Designing a nanobody against a glutaredoxin family protein

The target is a glutaredoxin family protein from Nitrospinota: MPITLEILTKKDCCLCDDAKIIIDRVLQDYDARLIITDIESDNDLFEQYKEKIPVLKINEAEHFVFKVHEITLRKKLDKILRQEK

The starting nanobody, numbered sequentially along its chain, is: EVQLVESGGGLVQPGGSLRLSCAASGRIFNVARLGWYRQAPGKGRELVAGINVRRGSIGYADSVKGRFTISRDNAKNTLYLQMNSLRPEDTAVYYCAFILEEREGVALIIWYYWGQGTLVTVSS

Folding the sequences together gives this model.
């Protein structure tokens, strides 16, 4: 099963754009899928996350809020791959 | 699910040519980006040549421009890399990648698929 990442975002979000760049760069080294979810498309998501974006979830768990750190993300993904072996 | 299988690597003398192939199988839909990457011993993986299907553009790393040509056969779901005028510094494991996109409701899902790699050695 490939690693699933989900980024919770909205339009006109500079931090979200920065995070997407880092995530795309990292995922080019992994078998993974990335779900890009617009919180403005769902009222419950908007109320839950409107002051807490971007959020990066890995396998449904929140791992980053506001900023994604490339080295830390790679370590987390490498750890997940070791445990799934 | 998508599976990628590279072939065409091997040992070749400087100045020689090789053609790499990447056959994709499975449920292949909405291909957004395709590319060849390489990883030399002790170095990170680098993009060599890529096709952006959405923009209809092709890009090459400066180190291979004019020597390598990326191409695609949509009917066969196969990506190619023609490598000419090979140099010792081109020695690496070459990987293909297919990046697919699908929409599920309002969410965009990006799938990153990789092949297992094929070794290219350029040595006299």
């Amino acid at each position: 099963m490939p690693i699933t990442l989900e980024i919770l975002t909205k339009k006109d979000c500079c931090l979200c754009d920065d995070a997407k760049i880092i995530i795309d760069r990292v995922l080019q080294d992994y078998d993974a899928r990335l779900i890009i979810t617009d919180i403005e498309s769902d009222n419950d998501l908007f109320e839950q996350y409107k002051e807490k974006i971007p959020v990066l979830k890995i396998n449904e768990a929140e791992h980053f809020v506001f900023k994604v750190h490339e080295i830390t993300l790679r370590k987390k993904l490498d750890k997940i791959l070791r445990q799934e072996k | 699910e998508v599976q990628l299988v590279e072939s065409g690597g091997g040992l070749v003398q400087p100045g020689g040519s090789l053609r790499l192939s990447c056959a994709a199988s499975g449920r292949i839909f909405n291909v957004a980006r395709l590319g060849w990457y390489r990883q030399a011993p002790g170095k990170g993986r680098e993009l060599v040549a890529g096709i952006n299907v959405r923009r209809g553009s092709i890009g090459y790393a400066d180190s291979v421009k004019g020597r390598f040509t990326i191409s695609r056969d949509n009917a066969k779901n196969t990506l190619y890399l023609q490598m000419n005028s090979l140099r010792p510094e081109d020695t690496a494991v070459y990987y293909c990648a297919f990046i697919l996109e699908e929409r599920e409701g309002v969410a965009l899902i990006i799938w990153y698929y990789w092949g297992q790699g094929t070794l290219v050695t350029v040595s006299s």

All structures and binding effects here are computed, and none has been tested by experiment.

Our first mutant changes Gly56 to Asn in the nanobody's CDR2, and it is predicted to be neutral. Neither the glycine nor the asparagine keeps a steady contact with the target, so the new amide has no evident partner. We keep the starting design.

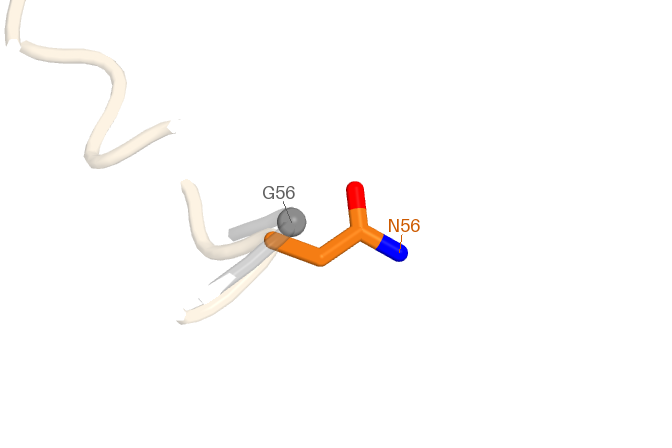
Gly56 to Asn, with no target residue near enough to draw; close-ups show old side chains in gray, new ones in orange and target residues in blue. In every panel, a dashed line is a polar contact in that particular model; some don't hold up in repeat predictions, and the text doesn't count them.

Now we move to CDR3 with Ala107 to Arg and Leu108 to Phe, a pair that is expected to help. The alanine only grazes the target's strand at Ile35, Ile36 and Thr37, whereas the arginine packs against Ile35. Phe108 does what the leucine did, lying against the target's Ile36 and hydrogen bonding to it backbone to backbone. Arginine's long hydrocarbon stem may cover Ile35 better than a methyl group can, though we cannot divide the credit between the mutations. Both go into the best design so far.

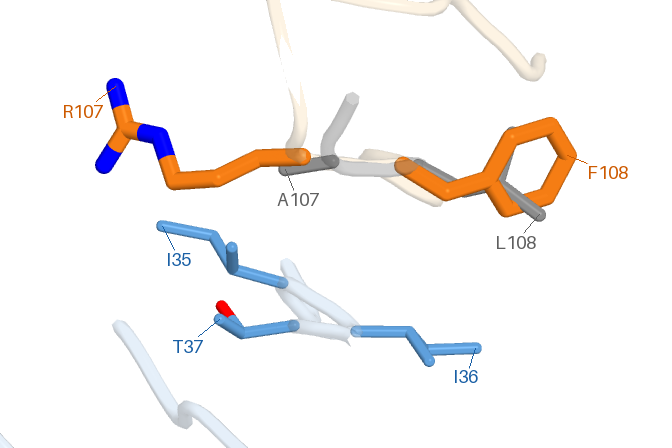
Ala107 to Arg and Leu108 to Phe, beside the target's Ile35, Ile36 and Thr37.

Take Arg107 to Thr, Ile110 to Met and Tyr112 to Val together. This mutant is predicted to bind far worse, and it has no reliable modeled position on the target. Beforehand, Arg107 covers the target's Ile35, Ile110 sits against Leu34, and Tyr112 touches Leu27, hydrogen bonds to Asp24 and pairs its backbone with Ala32. Shortening the side chains at 107 and 112 may remove too much contact, but any of these mutations could be responsible.

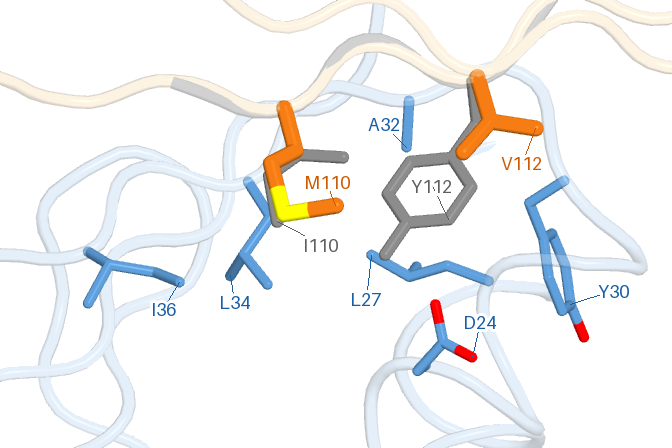
Ile110 to Met and Tyr112 to Val, laid onto the earlier pose near the target's Asp24, Leu27, Ala32 and Leu34.

With Val106 to Ile and Trp111 to Asp, the nanobody is predicted to bind better. The valine rests on the target's Ser41. The slightly longer isoleucine also reaches Thr37, and its backbone hydrogen bonds to that of Asp38, extending the pairing along the target's strand. At 111, tryptophan simply lies against the target's Arg33, while aspartate keeps that contact and adds a salt bridge. Either the added packing or the complementary charge could explain the gain. We carry both forward.

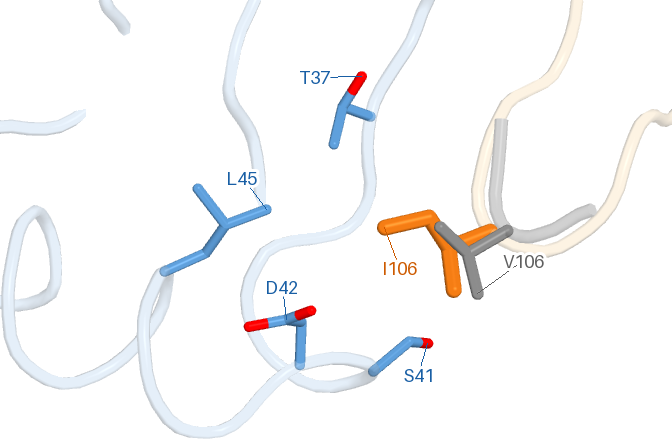
Val106 to Ile, with the target's Thr37, Ser41, Asp42 and Leu45.

Next come Ile106 to Thr and Ile110 to Met, which are expected to hurt. Threonine still touches the target's Ser41 but gives up Thr37 and the backbone bond to Asp38. Methionine preserves both the packing and the backbone bond with the target's Leu34. The visible loss is therefore at 106, suggesting that a small polar side chain holds this end of the loop less well, although the methionine may also contribute. Both isoleucines stay.

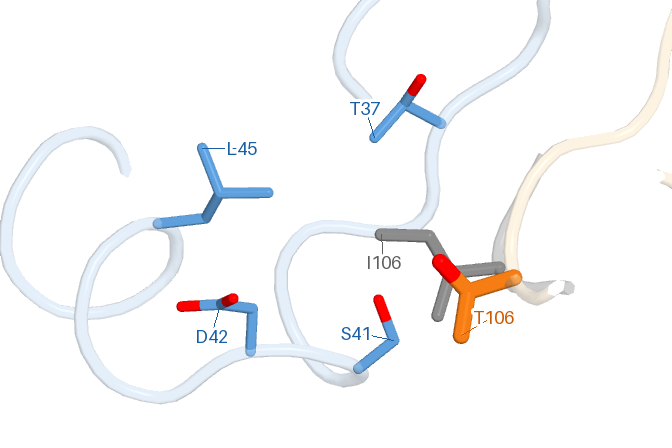
Ile106 to Thr, with the target's Thr37, Ser41, Asp42 and Leu45.

Here is a single mutation, Tyr112 to Phe, and it is predicted to be beneficial. Removing the hydroxyl removes the hydrogen bond to the target's Asp24. The ring, formerly against Leu27, Gln28 and Ala32, now lies against Leu27 and Leu34, with the backbone bond to Ala32 intact. Nearby, the nanobody's Tyr113 picks up the target's Met1. There are losses too: the nanobody's own Arg33 lets go of Asp24, its Tyr37 of Gln28, and its Trp114 of Asp29.

Why might that trade pay? Exposed polar groups can bond to water anyway, so a nonpolar ring settling against the leucines may be worth more than those polar links. This becomes the best design so far.

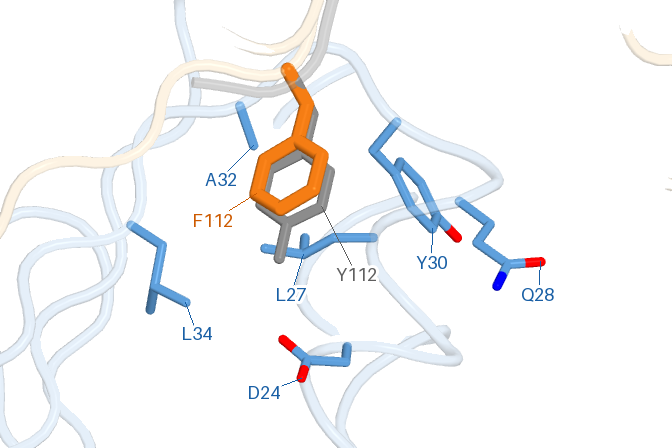
Tyr112 to Phe, among the target's Asp24, Leu27, Gln28, Ala32 and Leu34.

Consider Arg107 to Lys, Ile109 to Leu and Phe112 to Gln. The combination is predicted to be strongly deleterious, and no dependable pose emerges. The original residues contact the target's Ile35, its Arg33, and its Leu27 and Leu34, respectively. Lysine keeps the charge and leucine keeps the size, but glutamine offers a polar amide to a hydrophobic patch. That makes 112 a reasonable suspect without clearing the others.

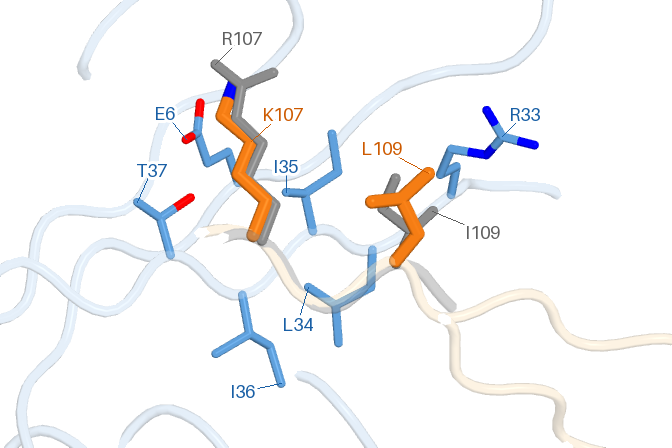
Arg107 to Lys and Ile109 to Leu, near the target's Glu6 and its strand from Arg33 to Thr37.

The pairing of Ile106 to Phe with Phe112 to Tyr is predicted to bind worse. Phe106 retains the isoleucine's contacts and also reaches the target's Leu45. Tyr112 regains its hydrogen bond to the target's Asp24, the nanobody's Arg33 again forms a salt bridge there, and its Arg107 touches Thr37. However, the ring at 112 leaves the target's Leu34, and Tyr113 leaves Met1. This agrees with our earlier comparison of tyrosine and phenylalanine, so we cannot tell whether Phe106 itself costs anything. We keep Ile106 and Phe112.

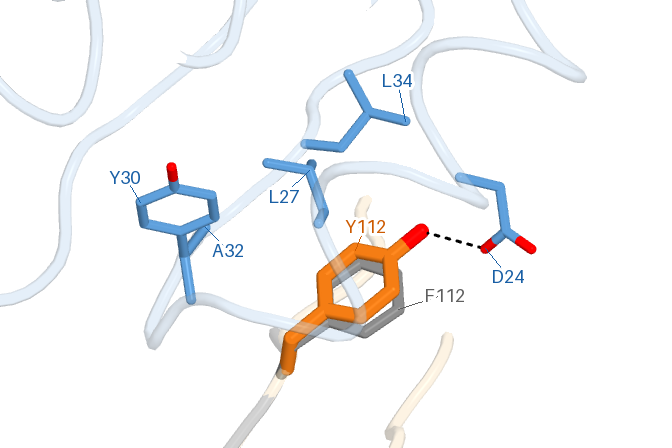
Phe112 to Tyr, among the target's Asp24, Leu27, Ala32 and Leu34.

What about Ile106 to Gln and Ile109 to Glu? They are expected to hurt badly, leaving the model unable to place the nanobody with confidence. The isoleucines had packed against the target's Thr37 and Ser41, and against its Arg33. You might imagine glutamate pairing with that arginine, but Asp111 already supplies a negative charge there. Replacing branched hydrophobic side chains with flexible polar ones may loosen the loop's hold.

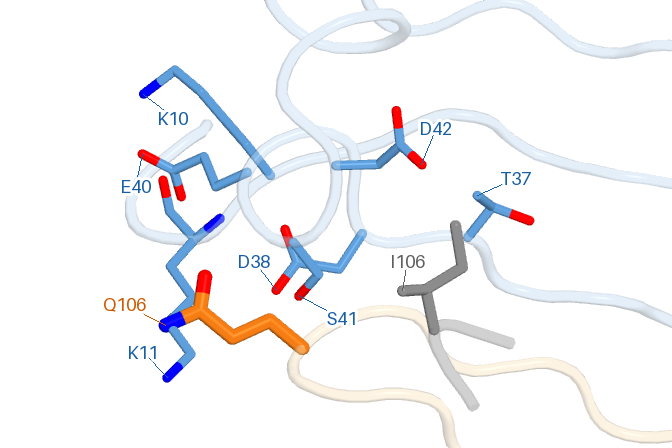
Ile106 to Gln, laid onto the earlier pose near the target's Thr37, Asp38, Ser41 and Asp42.

Now we combine Phe108 to Val, Ile109 to Met and Tyr113 to Asn, and predicted binding is much worse. Valine keeps the backbone bond to the target's Ile36 but no longer packs against it, and asparagine loses tyrosine's contact with Met1. Methionine still touches the target's Arg33 and adds Ile35. Elsewhere, the nanobody's Arg33, Arg107 and Ile110 gain contacts with Asp24, Thr37 and Ile36, respectively. Those gains apparently fail to compensate, though we cannot assign the drop to one mutation.

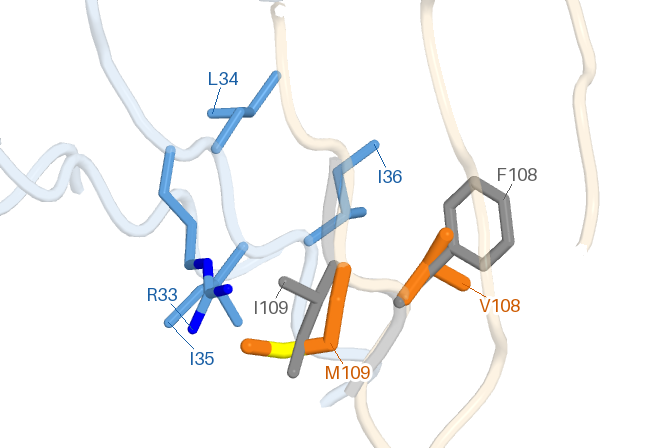
Phe108 to Val and Ile109 to Met, along the target's Arg33, Leu34, Ile35 and Ile36.

The mutant carrying Arg107 to Val and Ile109 to Met is predicted to bind far worse. Locally, little seems amiss: valine keeps the target's Ile35 and adds Thr37, methionine stays against Arg33, and the nanobody's Trp114 gains a hydrogen bond to the backbone of Tyr30. But the neighboring Ile106 loses its packing on Thr37 and its backbone bond to Asp38. The mutations may disturb how CDR3 lies along the strand, with effects beyond their own positions.

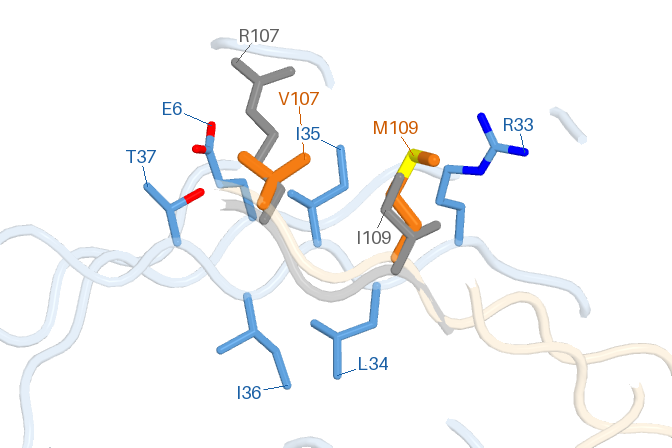
Arg107 to Val and Ile109 to Met, near the target's Glu6, Arg33, Ile35 and Thr37.

Phe112 to Leu, on its own, is predicted to be highly deleterious. Where phenylalanine packs against the target's Leu27 and Leu34 and pairs its backbone with Ala32, the leucine mutant yields no trustworthy pose. Since leucine is also hydrophobic, that property alone seems insufficient. The size and flat shape of an aromatic ring probably matter here, so Phe112 stays.

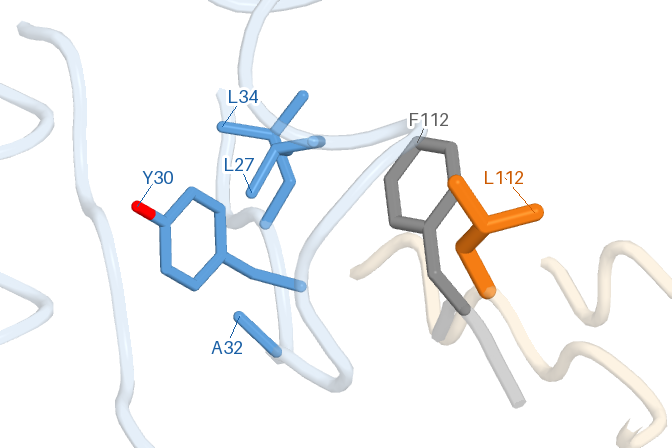
Phe112 to Leu, with the target's Leu27, Tyr30, Ala32 and Leu34.

Changing Phe108 to His and Phe112 to Ser is expected to hurt. The nanobody now adopts a different pose. His108 bonds to the backbones of the target's Leu34 and Ile36, and packs on Ile35 in place of Ile36. Ser112 sits away from the leucine patch, hydrogen bonding to the target's Lys11 and Asp38 and touching Ser41. These contacts belong to another arrangement altogether, consistent with the ring at 112 anchoring the original one.

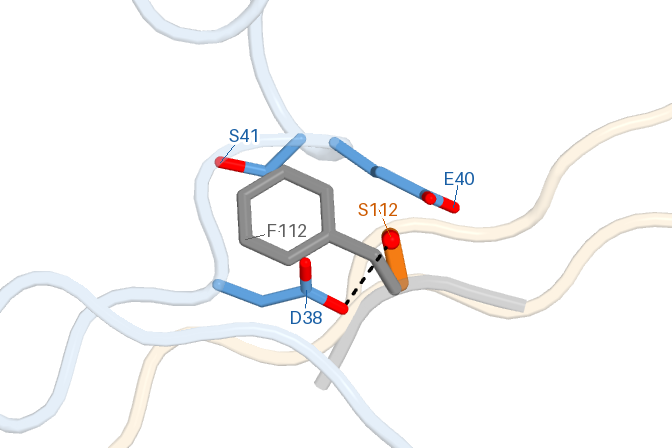
Phe112 to Ser, with the old binder laid onto the new pose near the target's Asp38, Glu40 and Ser41.

Next we have Phe29 to Ser in CDR1, with Glu104 to Arg and Phe108 to Leu in CDR3. This mutant is predicted to bind better. Position 29 has no steady target contact before or after. Glu104 has none either, and its replacement brings a positive charge near the target's Arg33, which would ordinarily be unfavorable. Leu108 keeps the same packing and backbone bond with Ile36, while the nanobody's Arg107 adds contact with Thr37. The contacts do not really explain the improvement. All three mutations enter the best design so far.

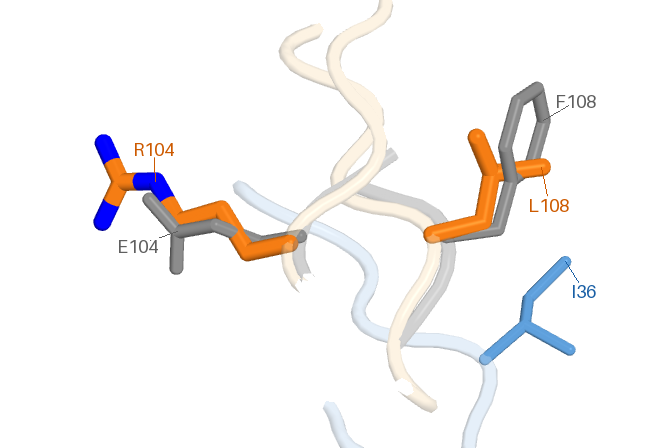
Glu104 to Arg and Phe108 to Leu, with the target's Ile36.

For Ile106 to Gln with Ile110 to Val, the prediction is much worse binding, without a credible pose. Ile106 had engaged the target's Thr37, Asp38 and Ser41, and Ile110 its Leu34. Both mutants containing Gln106 lose their pose, which casts suspicion on a polar side chain there. Still, trimming 110 to valine could also weaken the packing on Leu34.

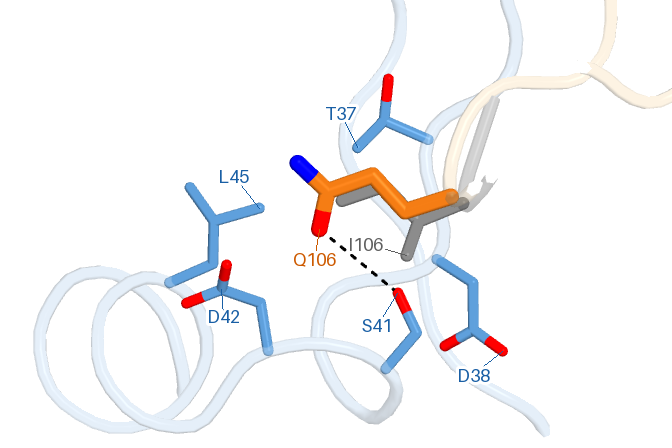
Ile106 to Gln, with the target's Thr37, Asp38, Ser41, Asp42 and Leu45.

Leu108 to Tyr and Tyr113 to Trp are expected to make little difference. Tyrosine keeps the backbone bond to the target's Ile36 but loses the packing against it. The larger tryptophan holds on to the target's Met1 and reaches Asp31, and the nanobody's Asp111 also touches Met1. The gains and loss may cancel, or each may matter little. We retain Leu108 and Tyr113.

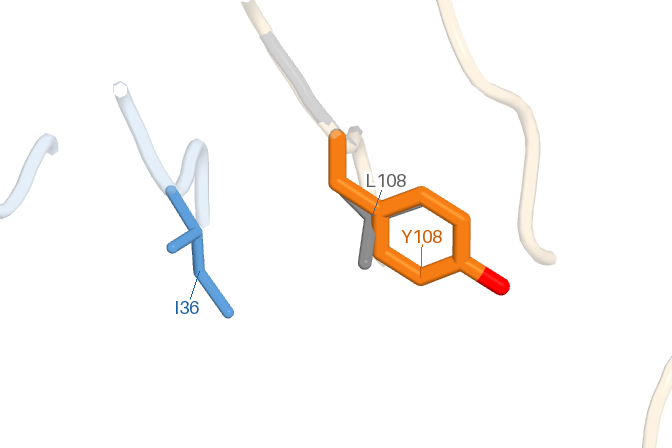
Leu108 to Tyr, beside the target's Ile36.

The best design overall is therefore the one that introduced Ser29 and Arg104. It also carries Ile106, Arg107, Asp111 and Phe112, with 108 back at its original leucine. It is predicted to bind far better than the start, with a confidently modeled interface.

Its sequence is: EVQLVESGGGLVQPGGSLRLSCAASGRISNVARLGWYRQAPGKGRELVAGINVRRGSIGYADSVKGRFTISRDNAKNTLYLQMNSLRPEDTAVYYCAFILEERRGIRLIIDFYWGQGTLVTVSS

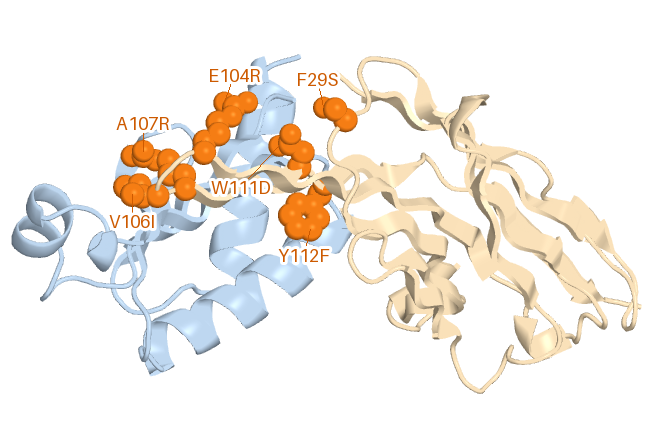
The final complex, with the target in pale blue, the nanobody in pale orange and side chains that differ from the start as orange spheres.

So what does this target want? The predictions favor a CDR3 that runs along its strand, with the backbones of nanobody residues 106, 108, 110 and 112 bonded to the target's Asp38, Ile36, Leu34 and Ala32. The clearest side chain preference is at 112, where phenylalanine against the target's Leu27 and Leu34 is favored over tyrosine and strongly over leucine.

The other preferences come from combined mutations and are less certain. They favor isoleucine at 106, 109 and 110, and a hydrophobic residue such as leucine at 108 to cover the target's Ile36. Arg107 lies over the target's Ile35 and Thr37 and, in the final model, forms a salt bridge with Glu6, while Asp111 complements the target's Arg33. An aromatic residue at 113 meets the target's Met1. From the nanobody's framework, Arg45 and Trp114 support the interface around the target's Leu27 to Asp31.

The predictions argue against losing the ring at 112, putting polar residues at 106, or casually replacing Arg107, Ile109 or Ile110. They also favor preserving the strand pairing and hydrophobic packing over adding polar bonds to the target's Asp24.